Designing a nanobody against aminoacyl-tRNA hydrolase

The target is an aminoacyl-tRNA hydrolase with this sequence: MKTRMYCVVNQYIAGIHAGIQSAHAMTEVFLDYPQRRNKASNLLWDWADSDKTMIVLNGGYQSNLQDLCSKLSILSGTYPWAFFCEEHDALNGAMTAVAVVLPEYMYNPQYMEVTDLVYRPGQLVGPQIANQYRDELGNVIHNYTQTEKDLITMIKSFRLKGE

The starting binder is a nanobody of 124 residues: QVQLVESVGGLVQPGDSLRLSCAASGPGSQKATIAWFRQVPGKEREFVSHIDPVLNTKYADSVEGRFTISRDSAKRTVYLQMNTLAPEDTAAYYCAAILEVPLDYSNPRVFDSWGQGTLVTVSS

Predicted starting complex, target first:
Amino acid sequence: MKTRMYCVVNQYIAGIHAGIQSAHAMTEVFLDYPQRRNKASNLLWDWADSDKTMIVLNGGYQSNLQDLCSKLSILSGTYPWAFFCEEHDALNGAMTAVAVVLPEYMYNPQYMEVTDLVYRPGQLVGPQIANQYRDELGNVIHNYTQTEKDLITMIKSFRLKGE
Amino acid sequence: QVQLVESVGGLVQPGDSLRLSCAASGPGSQKATIAWFRQVPGKEREFVSHIDPVLNTKYADSVEGRFTISRDSAKRTVYLQMNTLAPEDTAAYYCAAILEVPLDYSNPRVFDSWGQGTLVTVSS
């Protein structure tokens, strides 16, 4: 199964520094999951042994990064994650980056059919994540929790860094 | 696992201040909620304060306004600034860590890791 590391970087980090802060956050992930012991650490080391794909996003303000951390903390038994803060001498000790490894069903979800959505006058209804992720044969691969759907929605709200 | 080392406590007079530190190490230490508890011999451990990884804090009613918890994530250290100390603050102070999000951080039974404790004595 394909995996990616998402690095969500504070909006005040520009240019090459976005890559540097992403590397710091990735380092913290490996310090927190140093060996295969559980679902989260196995996912990290599967990523490290194969894909190594990194996606760097603009996370906006520190409060957005903190909200992301709160969601990831709830899911930390499943998805390996960490954050990086600079020392107080740099950026007033701000959180600069958050890193998480996600499997494909967490970054490329399936959506409900438009005909399954209830129309509301004057309301814009965005796509809704399907309750289950299915393979090409229709087998259920994953059943989402609400926290997982909220995480997917939040990550997809961030733009690529540098765009 | 998360490992915790408290600073040396002390003997102080009523009204004095003292600052304790709790250095955390090991996997997950930066992401842990760190709490301070205190214990008087013959009594159960009493919640003092906690701070989570995103710097949310809580205090026991008995110390709110006098004690301040803070965190330096880069140094992996949590501090307890204890101002206006009184004899009733005399106790062994322990830091504790938890990686999961429990229902009640004031309950010592939810914490996974504990420091060795440090004695604070406020003379009468």

The site spans helical residues of the target (including E28, D32, Q66, C69 and S73), strand residues (W81, F83 and C85) and neighboring loops (Y33, P34 and E87). The binder approaches mainly through CDR1 and CDR2. From its framework, S73 meets target C85, A74 meets target E87, and R76 forms a salt bridge with target E28.

Residues are numbered sequentially along each chain, without an antibody numbering scheme. All structures and outcomes here are computed, and none has been tested by experiment. Each trial makes replacements in the baseline, the best binder so far.

Trial 1 is P27Q + Q30N + V54I. In CDR1, P27 rests against target D32 and Q30 against target F83, while V54 in CDR2 touches target Q66. Against the baseline, predicted binding is much weaker. The variant has no reliable placement on the target. Losing the rigid proline or shortening residue 30 could unsettle CDR1, but the three effects cannot be separated.

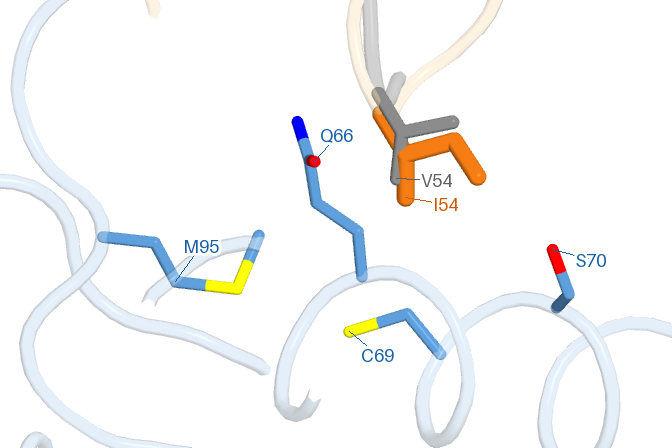
V54I beside target Q66, C69 and S70, with the old side chain in gray, the new one in orange and target residues in blue. The close-ups each come from a single predicted structure, whose polar contacts are dashed; only those that persist from model to model count as bonds in the text.

Trial 2 makes the single replacement V54Q, at the valine that touches target Q66. With V54Q applied, binding is expected to fall sharply. No dependable complex emerges, and here one replacement is responsible. Although glutamine could in principle hydrogen-bond to Q66, the position seems to prefer a compact, nonpolar side chain to a flexible, polar one.

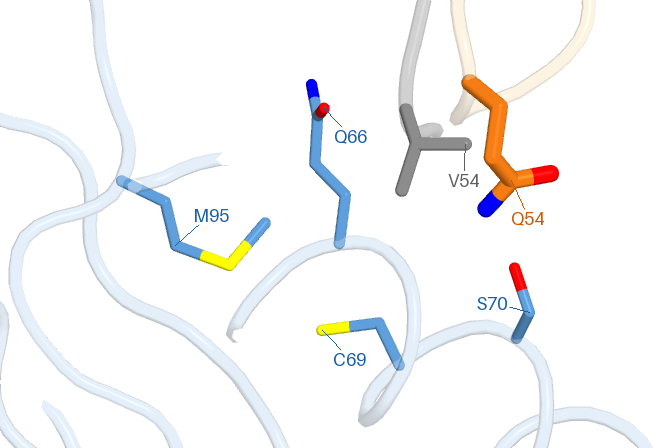
V54Q with target Q66, C69, S70 and M95.

Trial 3 is Q30S + K31W + V54Y. Binder Q30 and V54 contact target F83 and Q66, respectively. Binder K31 lies against target D32, W81 and F83, forms a salt bridge with D32, and hydrogen-bonds to Y33 and the backbone of W81. The variant is predicted to associate far less readily than the baseline, and its position is uncertain. Tryptophan cannot supply lysine's charge, which is a plausible cause, though the other replacements may contribute.

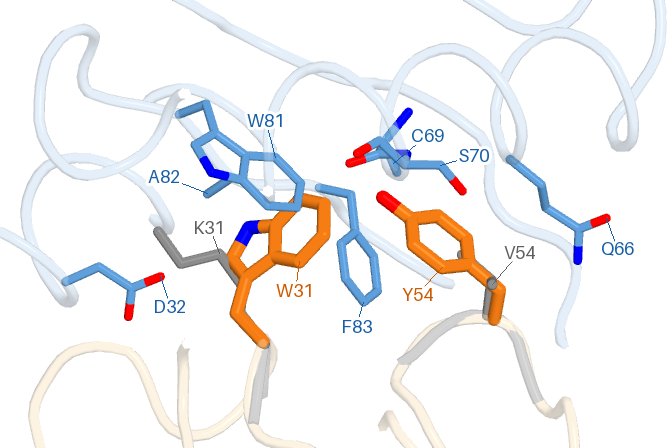
K31W and V54Y laid onto the earlier design's pose, near target D32, Q66, W81 and F83.

Trial 4, P27Y + G28T + K31Y, changes three CDR1 residues that meet target D32: P27 by contact, G28 by a backbone hydrogen bond and K31 by its salt bridge. Predicted binding is much weaker than the baseline's. The model cannot settle on a bound arrangement. Tyrosine removes the charge at 31, and threonine may forbid a backbone shape that glycine allows.

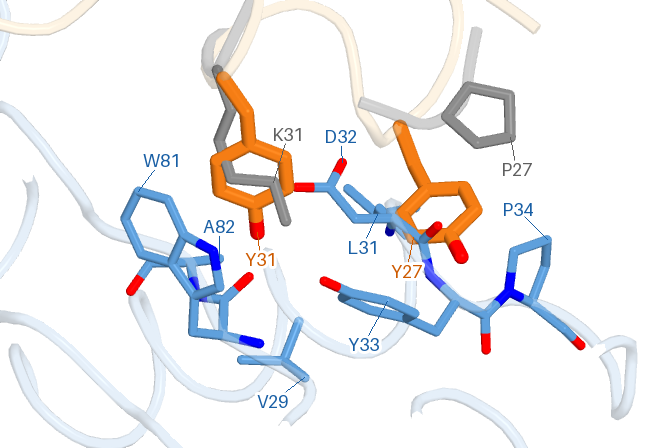
K31Y and P27Y laid onto the earlier design's pose, near target D32, Y33, P34 and W81.

Trial 5 is Q30R + K58E + N107D. Binder Q30 touches target F83, whereas K58 in CDR2 and N107 in CDR3 make no lasting contact. With these applied, predicted binding is reduced. R30 forms a salt bridge with target E28 and gives up the F83 contact, while E58 and D107 stay clear of the target. The new charge pair may be a poor exchange for covering an aromatic ring, especially as binder R76 already pairs with E28 in the baseline. Indirect effects of the other two replacements remain possible.

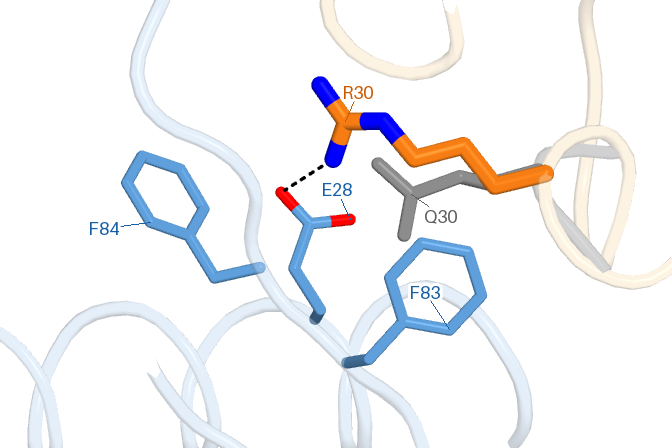
Q30R with target E28, F83 and F84.

Trial 6 is P27L + G28E + K31E, at the proline, glycine and lysine gathered around target D32. This variant is computed to associate far less readily than the baseline. It finds no convincing position on the target. Two new carboxylates near an aspartate probably turn attraction into repulsion, although none of the replacements is isolated.

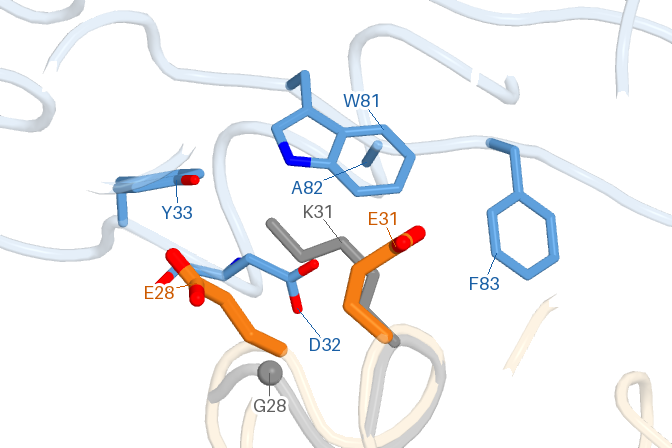
K31E and G28E laid onto the earlier design's pose, near target D32, Y33, W81 and F83.

Trial 7 is G28P + V54I + L99S. Binder G28 hydrogen-bonds through its backbone to target D32, V54 touches target Q66, and L99 in CDR3 only grazes target S73. Relative to the baseline, predicted binding is much weaker, with no trustworthy complex to inspect. Proline restricts the backbone and lacks an amide hydrogen, making G28P a reasonable suspect among the three.

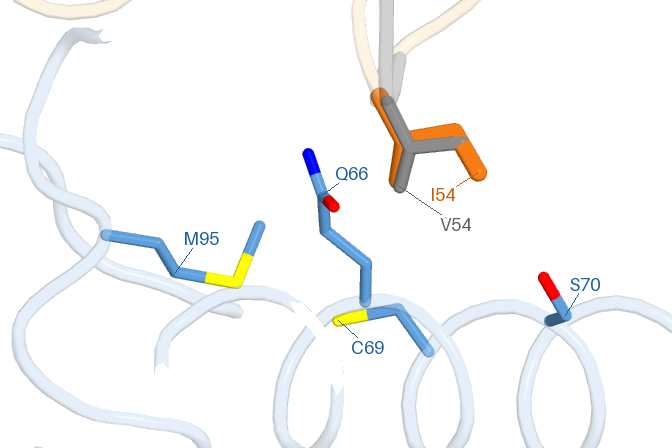
V54I with target Q66, C69, S70 and M95.

Trial 8 is Q30E + P53I + L99A. Binder Q30 and the CDR2 residue P53 both lie against target F83, and L99 brushes target S73. With these applied, binding is expected to be greatly reduced. The binder's placement is again unresolved. Glutamate at 30 may be repelled by target E28 and D32, but the trial cannot distinguish this from effects at 53 or 99.

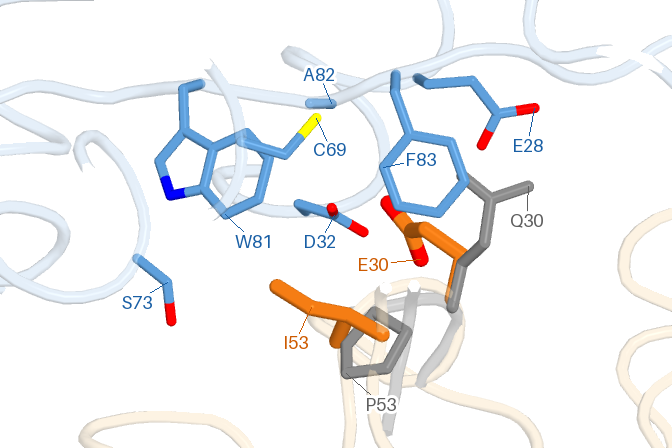
Q30E and P53I laid onto the earlier design's pose, near target E28, D32, W81 and F83.

Trial 9 tests K58E alone, reversing the charge of a CDR2 residue with no persistent target contact. The variant is predicted to associate about as readily as the baseline, which is retained. E58 also stays off the target. The loss in trial 5 therefore more likely involves Q30R or N107D.

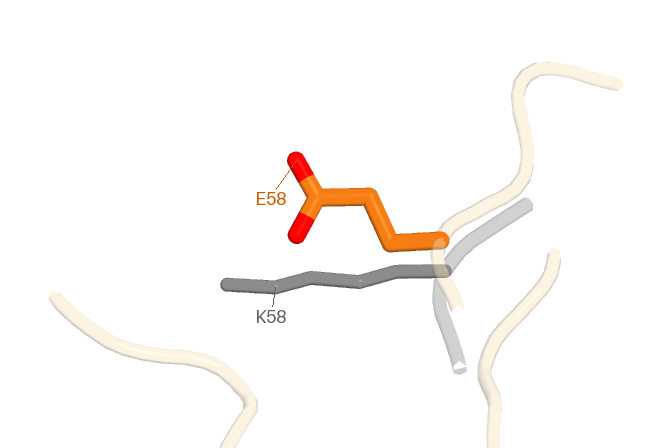
K58E, with no target residue close enough to be drawn.

Trial 10 is P27L + Q30R + L99M. The original residues touch target D32, F83 and, faintly, S73, in that order. Against the baseline, predicted binding is much weaker. No credible bound structure results. P27L and Q30R have each appeared in an earlier unfavorable combination, which casts suspicion on both without isolating either.

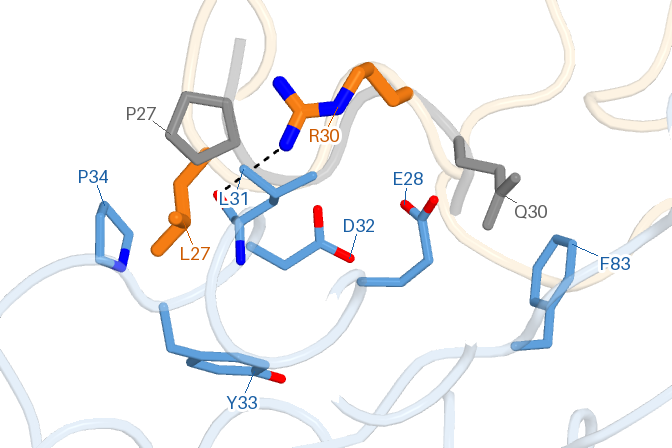
Q30R and P27L with target E28, D32, P34 and F83.

Trial 11 is S29A, at a CDR1 serine that makes no steady contact with the target. With S29A applied, predicted binding is maintained, and the baseline stays. Alanine makes no lasting contact either, so the serine hydroxyl appears dispensable even in this closely engaged loop.

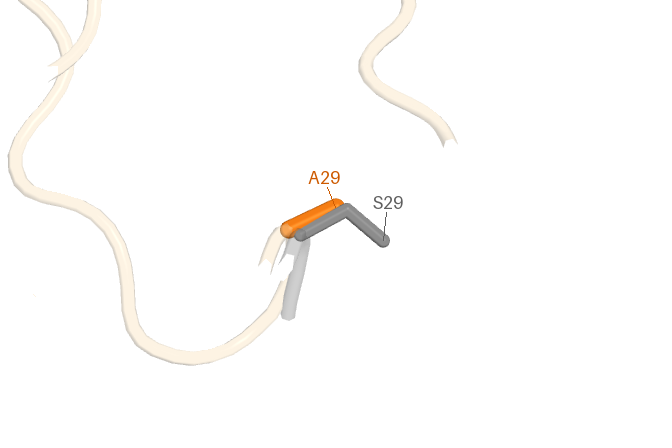
S29A, with no target residue within drawing range.

Trial 12 is V101A, which shortens a CDR3 valine lying just within reach of target S73. The variant is expected to associate about as readily as the baseline and is not carried forward. Alanine loses the faint contact, which apparently contributes little in this design.

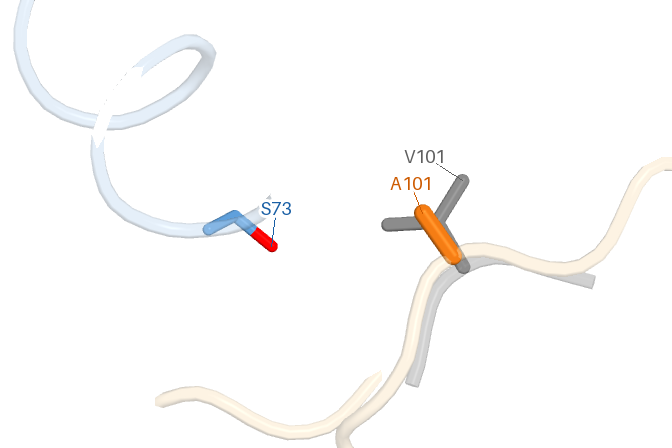
V101A with target S73.

Trial 13 is P53F, at the CDR2 proline resting on target F83. Predicted binding is stronger than the baseline's, and the variant becomes the new baseline. F53 keeps the F83 contact and also reaches target C69, S73 and W81. The likely benefit is that its ring covers a largely nonpolar patch between helix and strand, although removing proline's backbone constraint may also help.

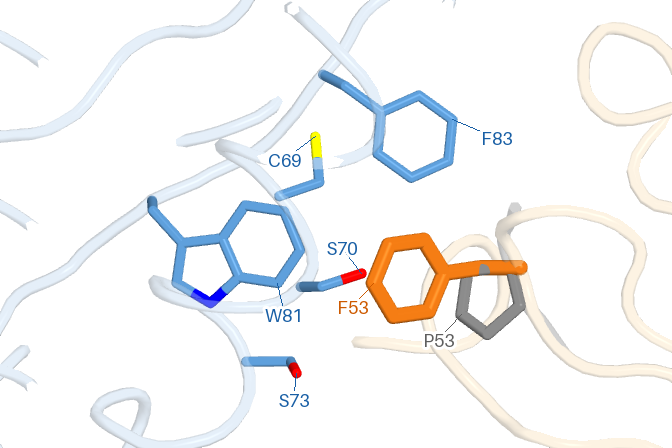
P53F with target C69, S73, W81 and F83.

Trial 14 adds S29A + V54I + I98T. Binder V54 touches target Q66, while S29 and the CDR3 residue I98 have no regular contact. With these applied, predicted binding is enhanced, and all three enter the baseline. I54 still meets Q66, and A29 and T98 remain off the target, so the contacts do not explain the gain. Isoleucine is evidently acceptable at 54 in this setting, suggesting that its companions caused the losses in trials 1 and 7.

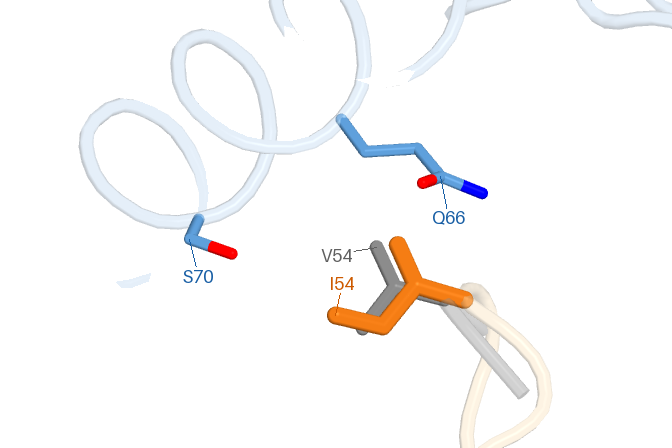
V54I with target Q66 and S70.

Trial 15 is F53V + I54V + P102L. Binder F53 covers target C69, S73, W81 and F83, I54 touches target Q66, and P102 in CDR3 has no steady contact. The variant is predicted to associate more readily than the baseline and replaces it.

V53 retains only the F83 contact, V54 still meets Q66, and L102 makes no lasting contact. Elsewhere, binder S73 shifts from target C85 to F83, binder A74 gains target C85, and binder V101 now rests against target S73. Smaller CDR2 side chains or a freer CDR3 may let the binder settle differently, though no single replacement can be credited. An aromatic ring at 53 is thus not essential.

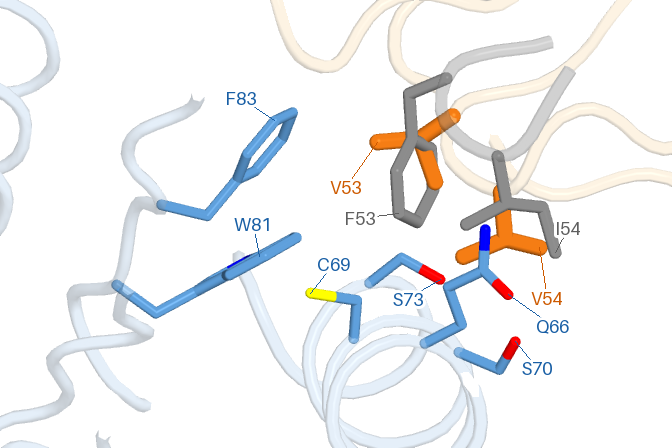
F53V and I54V with target Q66, C69, S73, W81 and F83.

The trial 15 variant is the best overall, differing from the start by S29A + P53V + I98T + P102L. Its predicted binding is far better than the starting design's, though confidence in the modelled interface is only moderate. Its sequence is: QVQLVESVGGLVQPGDSLRLSCAASGPGAQKATIAWFRQVPGKEREFVSHIDVVLNTKYADSVEGRFTISRDSAKRTVYLQMNTLAPEDTAAYYCAATLEVLLDYSNPRVFDSWGQGTLVTVSS

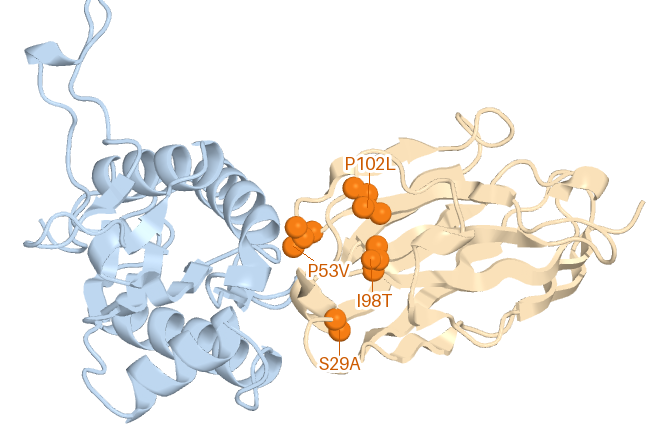
The whole final complex, with the target in pale blue, the binder in pale orange and side chains that differ from the start as orange spheres.

For this target, the predictions favor keeping the binder's CDR1 contacts: proline at 27 and glycine at 28 beside target D32, neutral glutamine at 30 on target F83, and lysine at 31 bonding to target D32, Y33 and W81. Every variant that alters these positions fares worse, although each carries several replacements.

In CDR2, they favor a nonpolar residue at 53 against target F83, with phenylalanine and valine each successful in its own setting, and valine or isoleucine at 54 against target Q66. Binder S73 and A74 extend the interface across target F83, C85 and E87, R76 supplies a positive charge for target E28, and V101 meets target S73 and I74. Binder positions 29 and 58 tolerate the replacements tried. The predictions argue most directly against glutamine at 54, and more tentatively against acidic residues near target E28 and D32, aromatic residues in place of K31, and trading the F83 contact at 30 for a salt bridge.